Engineer: The target is bacterial haloacid dehalogenase-like hydrolase domain-containing protein 2: MKKGILLDIGGVLYEGDSSIKGAKEALCVLRERYTIRFLSNTSRVPPKNLLEKLRNMGFDIYEEELFTALSAAKLFLKSQNAKAYVIGTDEAKNYFDDLDGAMKYVLVCDAYKNFTYDALNEGFRYLESGAGFIATNMNRYFKDIDGLSLDAGGFVKCLEYASDKMAKILGKPNCEFFALALESMGLKKEEVVMVGDDIESDILGAKACWITTVMVKTGKFKEKDLLKGRPDFLIESIADLPKLMEEV

The starting minibinder is: KEEQLRDLYELLAPVRAELGEAASVVNSPAFLKNFSQKEQKAISKIMIKFRDAGEDIKDALDVVFEEIVREQ

Modelled complex:
Amino acid sequence: MKKGILLDIGGVLYEGDSSIKGAKEALCVLRERYTIRFLSNTSRVPPKNLLEKLRNMGFDIYEEELFTALSAAKLFLKSQNAKAYVIGTDEAKNYFDDLDGAMKYVLVCDAYKNFTYDALNEGFRYLESGAGFIATNMNRYFKDIDGLSLDAGGFVKCLEYASDKMAKILGKPNCEFFALALESMGLKKEEVVMVGDDIESDILGAKACWITTVMVKTGKFKEKDLLKGRPDFLIESIADLPKLMEEV
Amino acid sequence: KEEQLRDLYELLAPVRAELGEAASVVNSPAFLKNFSQKEQKAISKIMIKFRDAGEDIKDALDVVFEEIVREQ
Repeated sequence: MKKGILLDIGGVLYEGDSSIKGAKEALCVLRERYTIRFLSNTSRVPPKNLLEKLRNMGFDIYEEELFTALSAAKLFLKSQNAKAYVIGTDEAKNYFDDLDGAMKYVLVCDAYKNFTYDALNEGFRYLESGAGFIATNMNRYFKDIDGLSLDAGGFVKCLEYASDKMAKILGKPNCEFFALALESMGLKKEEVVMVGDDIESDILGAKACWITTVMVKTGKFKEKDLLKGRPDFLIESIADLPKLMEEV
Repeated sequence: KEEQLRDLYELLAPVRAELGEAASVVNSPAFLKNFSQKEQKAISKIMIKFRDAGEDIKDALDVVFEEIVREQ
């Protein structure tokens, strides 16, 4: 019996700056019967900033329901009773300011223009002093306003090359990322579904963690993705999720 | 040609999976704790190569996959 829903955000709730048709209505109906948590690999800004974007689109979402790669990193550091030297935007760095414990990690986020020699070199020195290495993602580049721009992956590899320490990636499709959301719900993996548009990070990631999967045909979905693996369920969009949940 | 592409896909997909799993297991604190810092660096250097090879295989499989779709 399913009691909860894990939802990817991009491509499921919205595309670009527009909500997906029926998404708000579907969430309203689902909240009456299911605990919901929202998942994102975003690491440039804290969860609060993403929450504001979603609210501006008309989504009624609470901060405690939102799990990003940054919030996963913060929960990881809390579990280790540790702090990190953070390579990130100013907002991302400030998100970690309330942690206690010893400086035991270097964390690389999507630092954007804060990827400087000084920032990277200080991180390298912490790694050589014995700090563990964690990162939110390994993406190579992203489409920026004025063309392709470097993402965090090259900078993570820069530090790995110099230090010979492998970064632990904290976002999807890591099972620990899904487990953090489950703990916040008080639910077991058998009691939830994962809904997403990305065959690799959402569907195959959740299947590897023994979570029932629902793929939507919005967002990043391509028919050829079904040759890479099969979701447990396939629906046209999140608007169809309330009906599906009555049958699972 | 199409059959050969499918054979290649089926051959490489399991290899990618094995490389990713090996890198993840070996990079765990529980596994590494019994090794010196020098040994840990040597092991991590190898596992970085395994992870990167897995990503290269994924990229190649995406190209093969696109070609299979195009041939249809």

All structures, and all verdicts on binding, are computed rather than measured.

The first candidate is P14->L + I48->R + F65->H. Binder P14 has no steady contact, I48 rests on target E160 and M166, and F65 on target K224, L227 and K228. Is it tighter or looser than the start?

Analyst: Looser, by prediction, so the start remains the parent, the design we build on. The candidate has no reliable placement on the target, leaving no contacts to explain the loss.

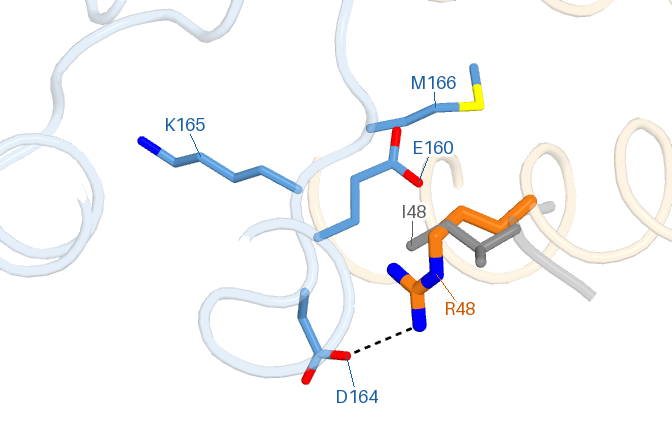
Binder I48->R beside target E160, D164, K165 and M166, with the old side chain gray, the new one orange and target residues blue. Each close-up shows one of several predicted models, with close polar atoms joined by dashes; only those that persist from model to model count as bonds in the text.

Engineer: R16->E + K41->Q + R51->Y changes binder residues that form salt bridges with target E200, E128 and E160, respectively. Before I order it, does it bind better or worse?

Analyst: Worse; predicted binding drops, and the binding mode is uncertain. Removing positive charges that face acidic residues is a plausible cause.

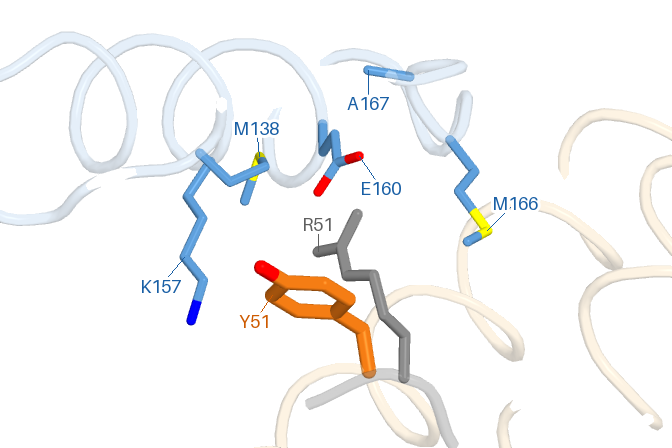
Binder R51->Y overlaid on the parent's pose, near target K157, E160 and M166.

Engineer: Take M47->F + I48->R + F65->H. Binder M47 only grazes target M166, while I48 and F65 have the contacts I described. Does it bind more poorly, as my colleague thinks?

Analyst: No, it is predicted to bind far more strongly, and becomes the parent. Binder F47 lies against target M166. R48 keeps the isoleucine's partners, adding a salt bridge to target D164 and a hydrogen bond to the E160 backbone. Binder H65 hydrogen-bonds to the target's K224 backbone while still touching L227 and K228.

The pose shifts: binder E2 and R6 reach target L227, while binder R16, N27 and K45 lose contacts. Arginine plausibly suits this patch because its long stem can cover methionine while its tip meets an acid. Yet the first candidate also has R48 and H65, so adding F47, keeping P14, or both seem to matter here.

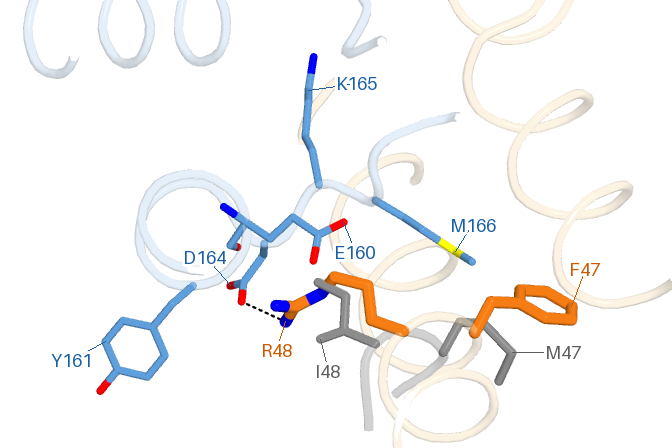
Binder I48->R and M47->F with target E160, D164 and M166.

Engineer: What about K58->Q + H65->Y + V69->A? Binder K58 pairs with target E200, and binder H65 and V69 both hydrogen-bond with target K224. Help, hindrance or neither?

Analyst: A large predicted hindrance, with no dependable complex. Possibly the lost charge hurts, or the larger tyrosine and smaller alanine fit poorly around target K224.

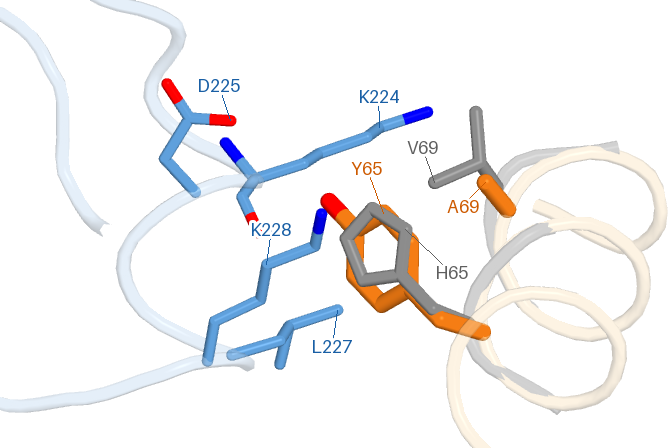
Binder H65->Y and V69->A overlaid on the parent's pose, near target K224, L227 and K228.

Engineer: In F47->I + R51->K + E55->D, binder F47 and R51 lie against target M166, R51 also bridges to target E160, and binder E55 has no steady partner. I claim it beats the parent. Agree?

Analyst: Disagree; it is computed to bind far worse, and its position is unresolved. The substitutions look conservative, but losing the aromatic ring and arginine's broad tip may leave target M166 poorly covered.

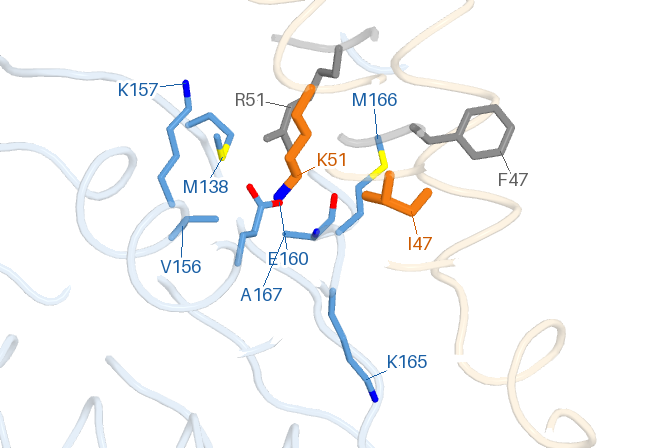
Binder R51->K and F47->I overlaid on the parent's pose, near target E160 and M166.

Engineer: Next is Y9->K + E10->Q + S44->Y. Binder Y9 leans on target K228, E10 pairs with target K207 and bonds to the R230 backbone, and S44 touches target K165. Tighter or looser?

Analyst: Much looser in the prediction, without a trustworthy placement. These target patches are basic, so adding a lysine and removing an acid probably works against them. Tyrosine may also crowd position 44.

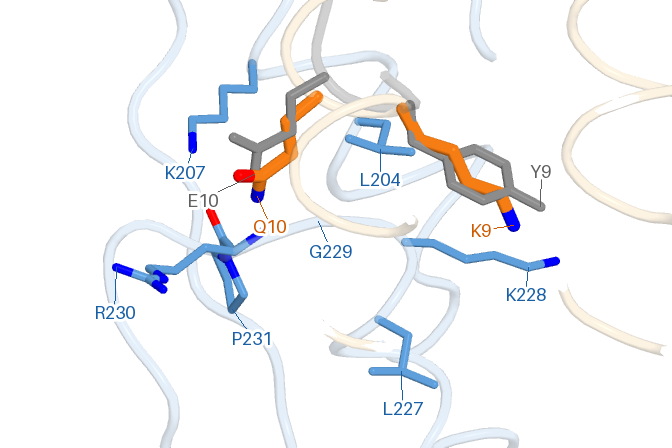
Binder E10->Q and Y9->K overlaid on the parent's pose, near target K207, K228 and R230.

Engineer: Consider K45->M + K58->G + V69->K. Binder K45 brushes target D164, K58 bridges to target E200, and V69 sits against target K224. Would I be ordering a better or worse binder?

Analyst: Far worse, as modelled, and no clear arrangement emerges. Glycine removes a salt bridge and may loosen the helix, while the new lysine could repel target K224.

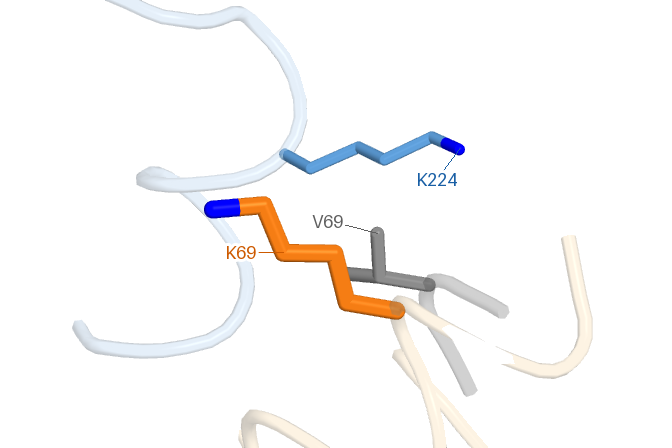
Binder V69->K overlaid on the parent's pose, beside target K224.

Engineer: With R6->E + A23->F + K41->H, binder R6 hydrogen-bonds to the target backbone at L226 and L227, A23 touches target M166 and K168, and K41 pairs with target E128. My colleague expects weaker binding. Do you?

Analyst: Yes, predicted binding is much weaker, with no settled pose. Glutamate might seem to suit nearby target R230, but the set gives up two long basic side chains and puts bulk where alanine fits. Any of these could be responsible.

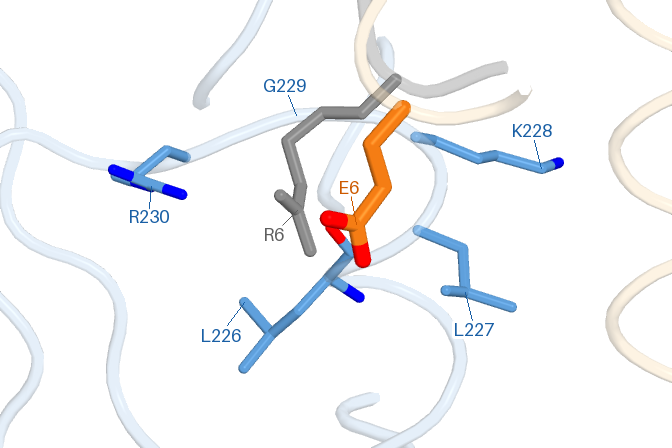
Binder R6->E overlaid on the parent's pose, near target L226, L227 and R230.

Engineer: What is your verdict on R16->W + I46->A + Q72->R? Binder R16 and I46 have no steady contacts in the parent, and its terminal Q72 rests on target K224.

Analyst: A predicted help, and this becomes the parent. Binder W16 and A46 still lack steady partners, and R72 only skims target L227. Elsewhere, binder A13 gains target L204, S44 gains target M166, and R48 bonds to the target's K165 backbone, while binder R6 loses a backbone hydrogen bond. The benefit may be indirect, through how the helices settle; contacts at the substituted sites don't explain it.

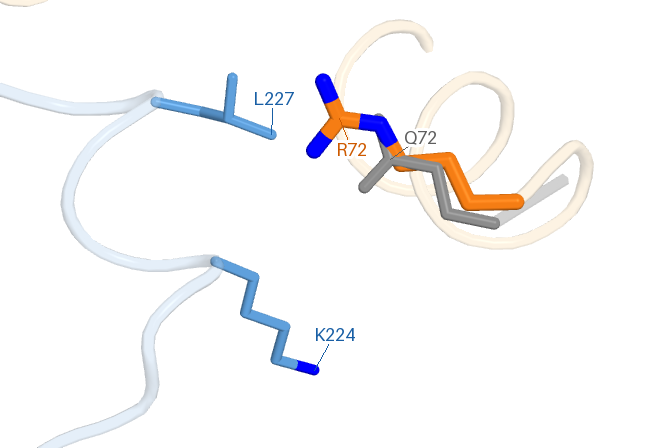
Binder Q72->R with target K224 and L227.

Engineer: In Y9->Q + K45->I + D62->W, binder Y9 lies against target K228, D62 grazes that same lysine, and K45 grazes target D164. My claim is that it binds better. Agree?

Analyst: Disagree; the prediction is far worse, and the geometry is unreliable. Target K228 may favor having both the tyrosine ring and an acid nearby, and bulky tryptophan could obstruct it.

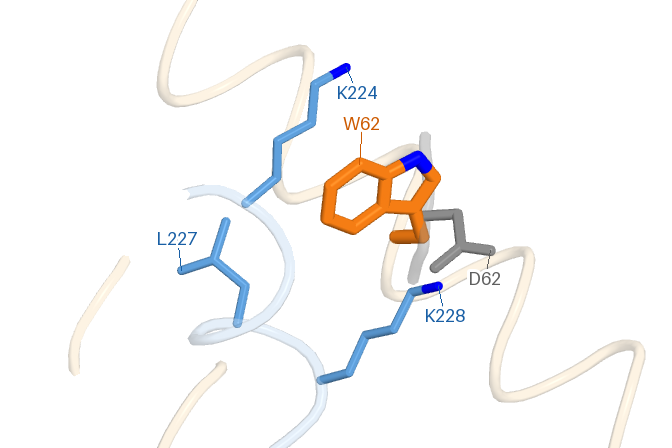
Binder D62->W with target K224, L227 and K228.

Engineer: Now P14->L + E18->D + F50->L. Binder P14 lightly touches target A208, while binder E18 and F50 have no steady target contact. Tighter or looser?

Analyst: Far looser, computationally, with no convincing placement. The contacts don't explain this. Aspartate is a poorer helix former and F50 may support the binder's own fold, but that is conjecture.

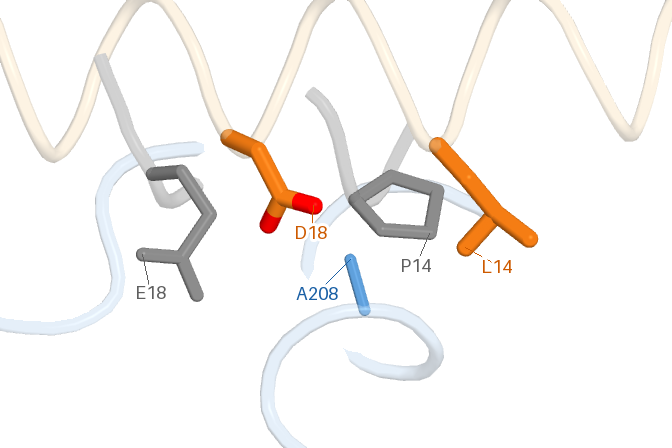
Binder P14->L and E18->D overlaid on the parent's pose, with target A208.

Engineer: I'm weighing an order for A17->L + Q37->Y + S44->L. Binder A17 skims target C175 and A208, Q37 hydrogen-bonds to target K165 and the L127 and E128 backbones, and S44 touches target K165 and M166. Better or worse?

Analyst: Worse; predicted binding drops sharply. Binder L17 meets target C175, but Y37 bonds only to target E128. Binder L44 keeps target K165, yet both it and binder A23 lose target M166. The larger side chains may prop the binder away from that methionine.

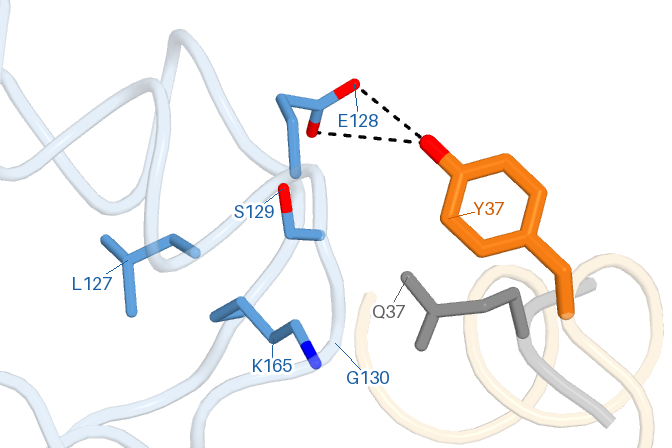
Binder Q37->Y with target L127, E128 and K165.

Engineer: A30->S + K38->E + G54->A changes binder residues with no steady target contact. My colleague suspects it binds more poorly. Is that so?

Analyst: No, predicted binding is comparable, and the parent stays. The new residues also lack steady partners, which probably explains why even a charge reversal is tolerated.

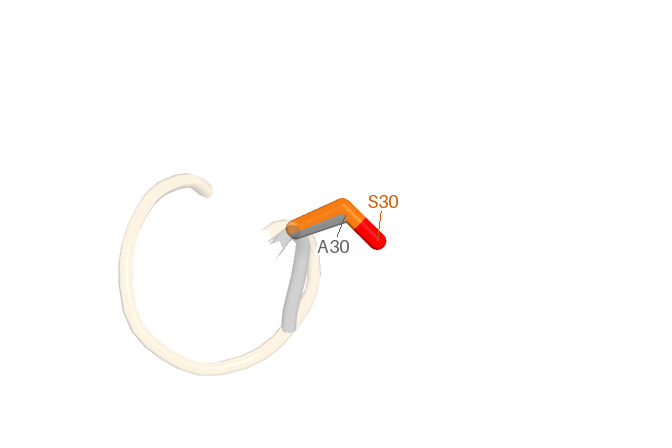
Binder A30->S, with no target residue close enough to draw.

Engineer: In Q37->L + D52->E + G54->A, binder Q37 has those hydrogen bonds to target L127, E128 and K165, D52 brushes target K157, and G54 has no partner. Help, hindrance or neither?

Analyst: Neither, by prediction, so we keep the parent. Binder L37 makes only glancing contacts, and E52 and A54 make no steady ones. Binder Q40 now bonds to target K165, and K45 settles against target D164, perhaps compensating. The glutamine's bonds at position 37 appear dispensable.

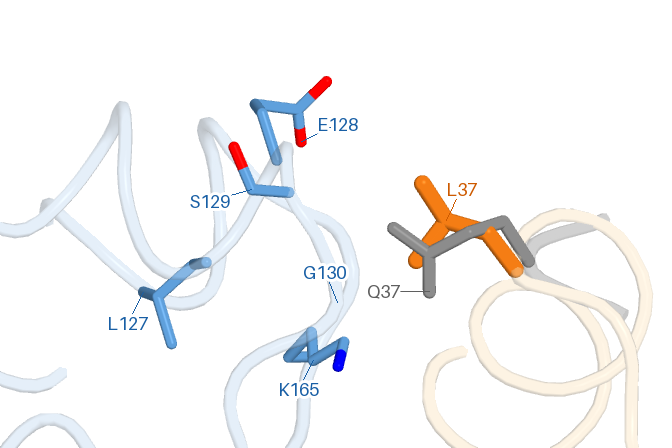
Binder Q37->L with target L127, E128, G130 and K165.

Engineer: In D7->F + K41->E + R51->K, the old binder residues form salt bridges with target R230, E128 and E160, respectively. Binder K41 also touches target D164, and R51 rests on target M166. I claim it improves on the parent. Agree?

Analyst: Disagree; it is predicted to bind far worse, and where it sits is uncertain. Phenylalanine cannot replace the acid facing target R230, and glutamate at binder position 41 probably repels target E128 and D164. Lysine may again be a poor stand-in for binder R51, though no candidate isolates it.

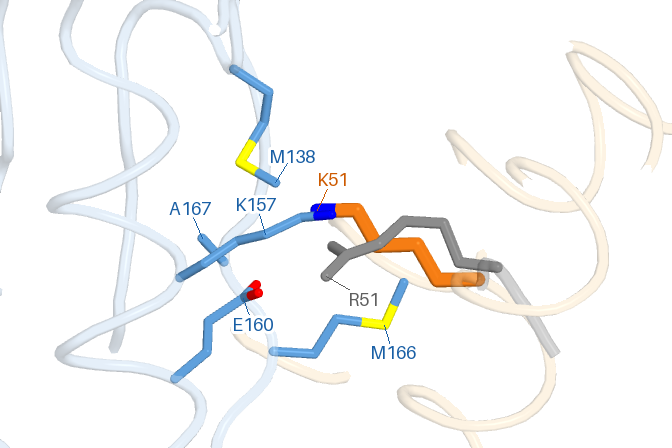
Binder R51->K overlaid on the parent's pose, near target K157, E160 and M166.

Engineer: For P14->L + K33->N + G54->A, binder P14 just reaches target A208, while binder K33 and G54 lack steady contacts. Is it tighter or looser than the parent?

Analyst: Tighter, by prediction, and it is carried forward. Binder L14 sits against target A208, while N33 and A54 remain without partners. Binder E3 gains a salt bridge and hydrogen bond with target R230, E10 lies against target K207, and S44 loses target M166.

Leucine may add nonpolar contact and regularize the first helix. However, it also appears in two losing candidates and is never tested alone, so the credit belongs to the combination.

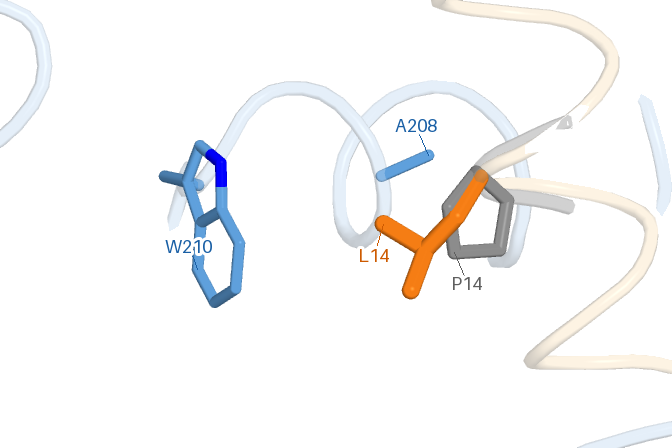
Binder P14->L with target A208 and W210.

Engineer: Which design is best overall?

Analyst: That one, with a confidently modelled interface and far better predicted binding than the start. It carries P14->L + R16->W + K33->N + I46->A + M47->F + I48->R + G54->A + F65->H + Q72->R.

Its sequence is: KEEQLRDLYELLALVWAELGEAASVVNSPAFLNNFSQKEQKAISKAFRKFRDAAEDIKDALDVVHEEIVRER

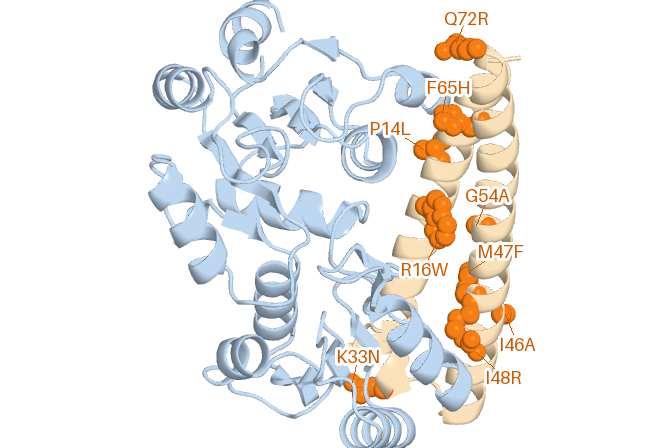
The whole final complex, with the target pale blue, the binder pale orange and side chains that differ from the start as orange spheres.

Engineer: What does this target want from a binder?

Analyst: The predictions favor covering target M166 and pairing with the acids around it. On the binder's third helix, that means aromatic F47, arginines at 48 and 51 for target D164 and E160, and lysines at 41 and 58 for target E128 and E200.

Along the target's basic stretch from K224 to R230, and at K207, they favor binder acids at 3, 7, 10 and 62. Binder R6 and H65 supply hydrogen bonds to the target backbone, and Y9 and V69 supply packing surface. Nonpolar binder A13 and L14 suit target L204 and A208.

Because substitutions come in groups, each warning is an inference. The predictions argue against removing those complementary charges, adding lysine at binder position 9 or 69, or putting bulk at 23 or 44. Even lysine for binder R51 appears only in losing candidates.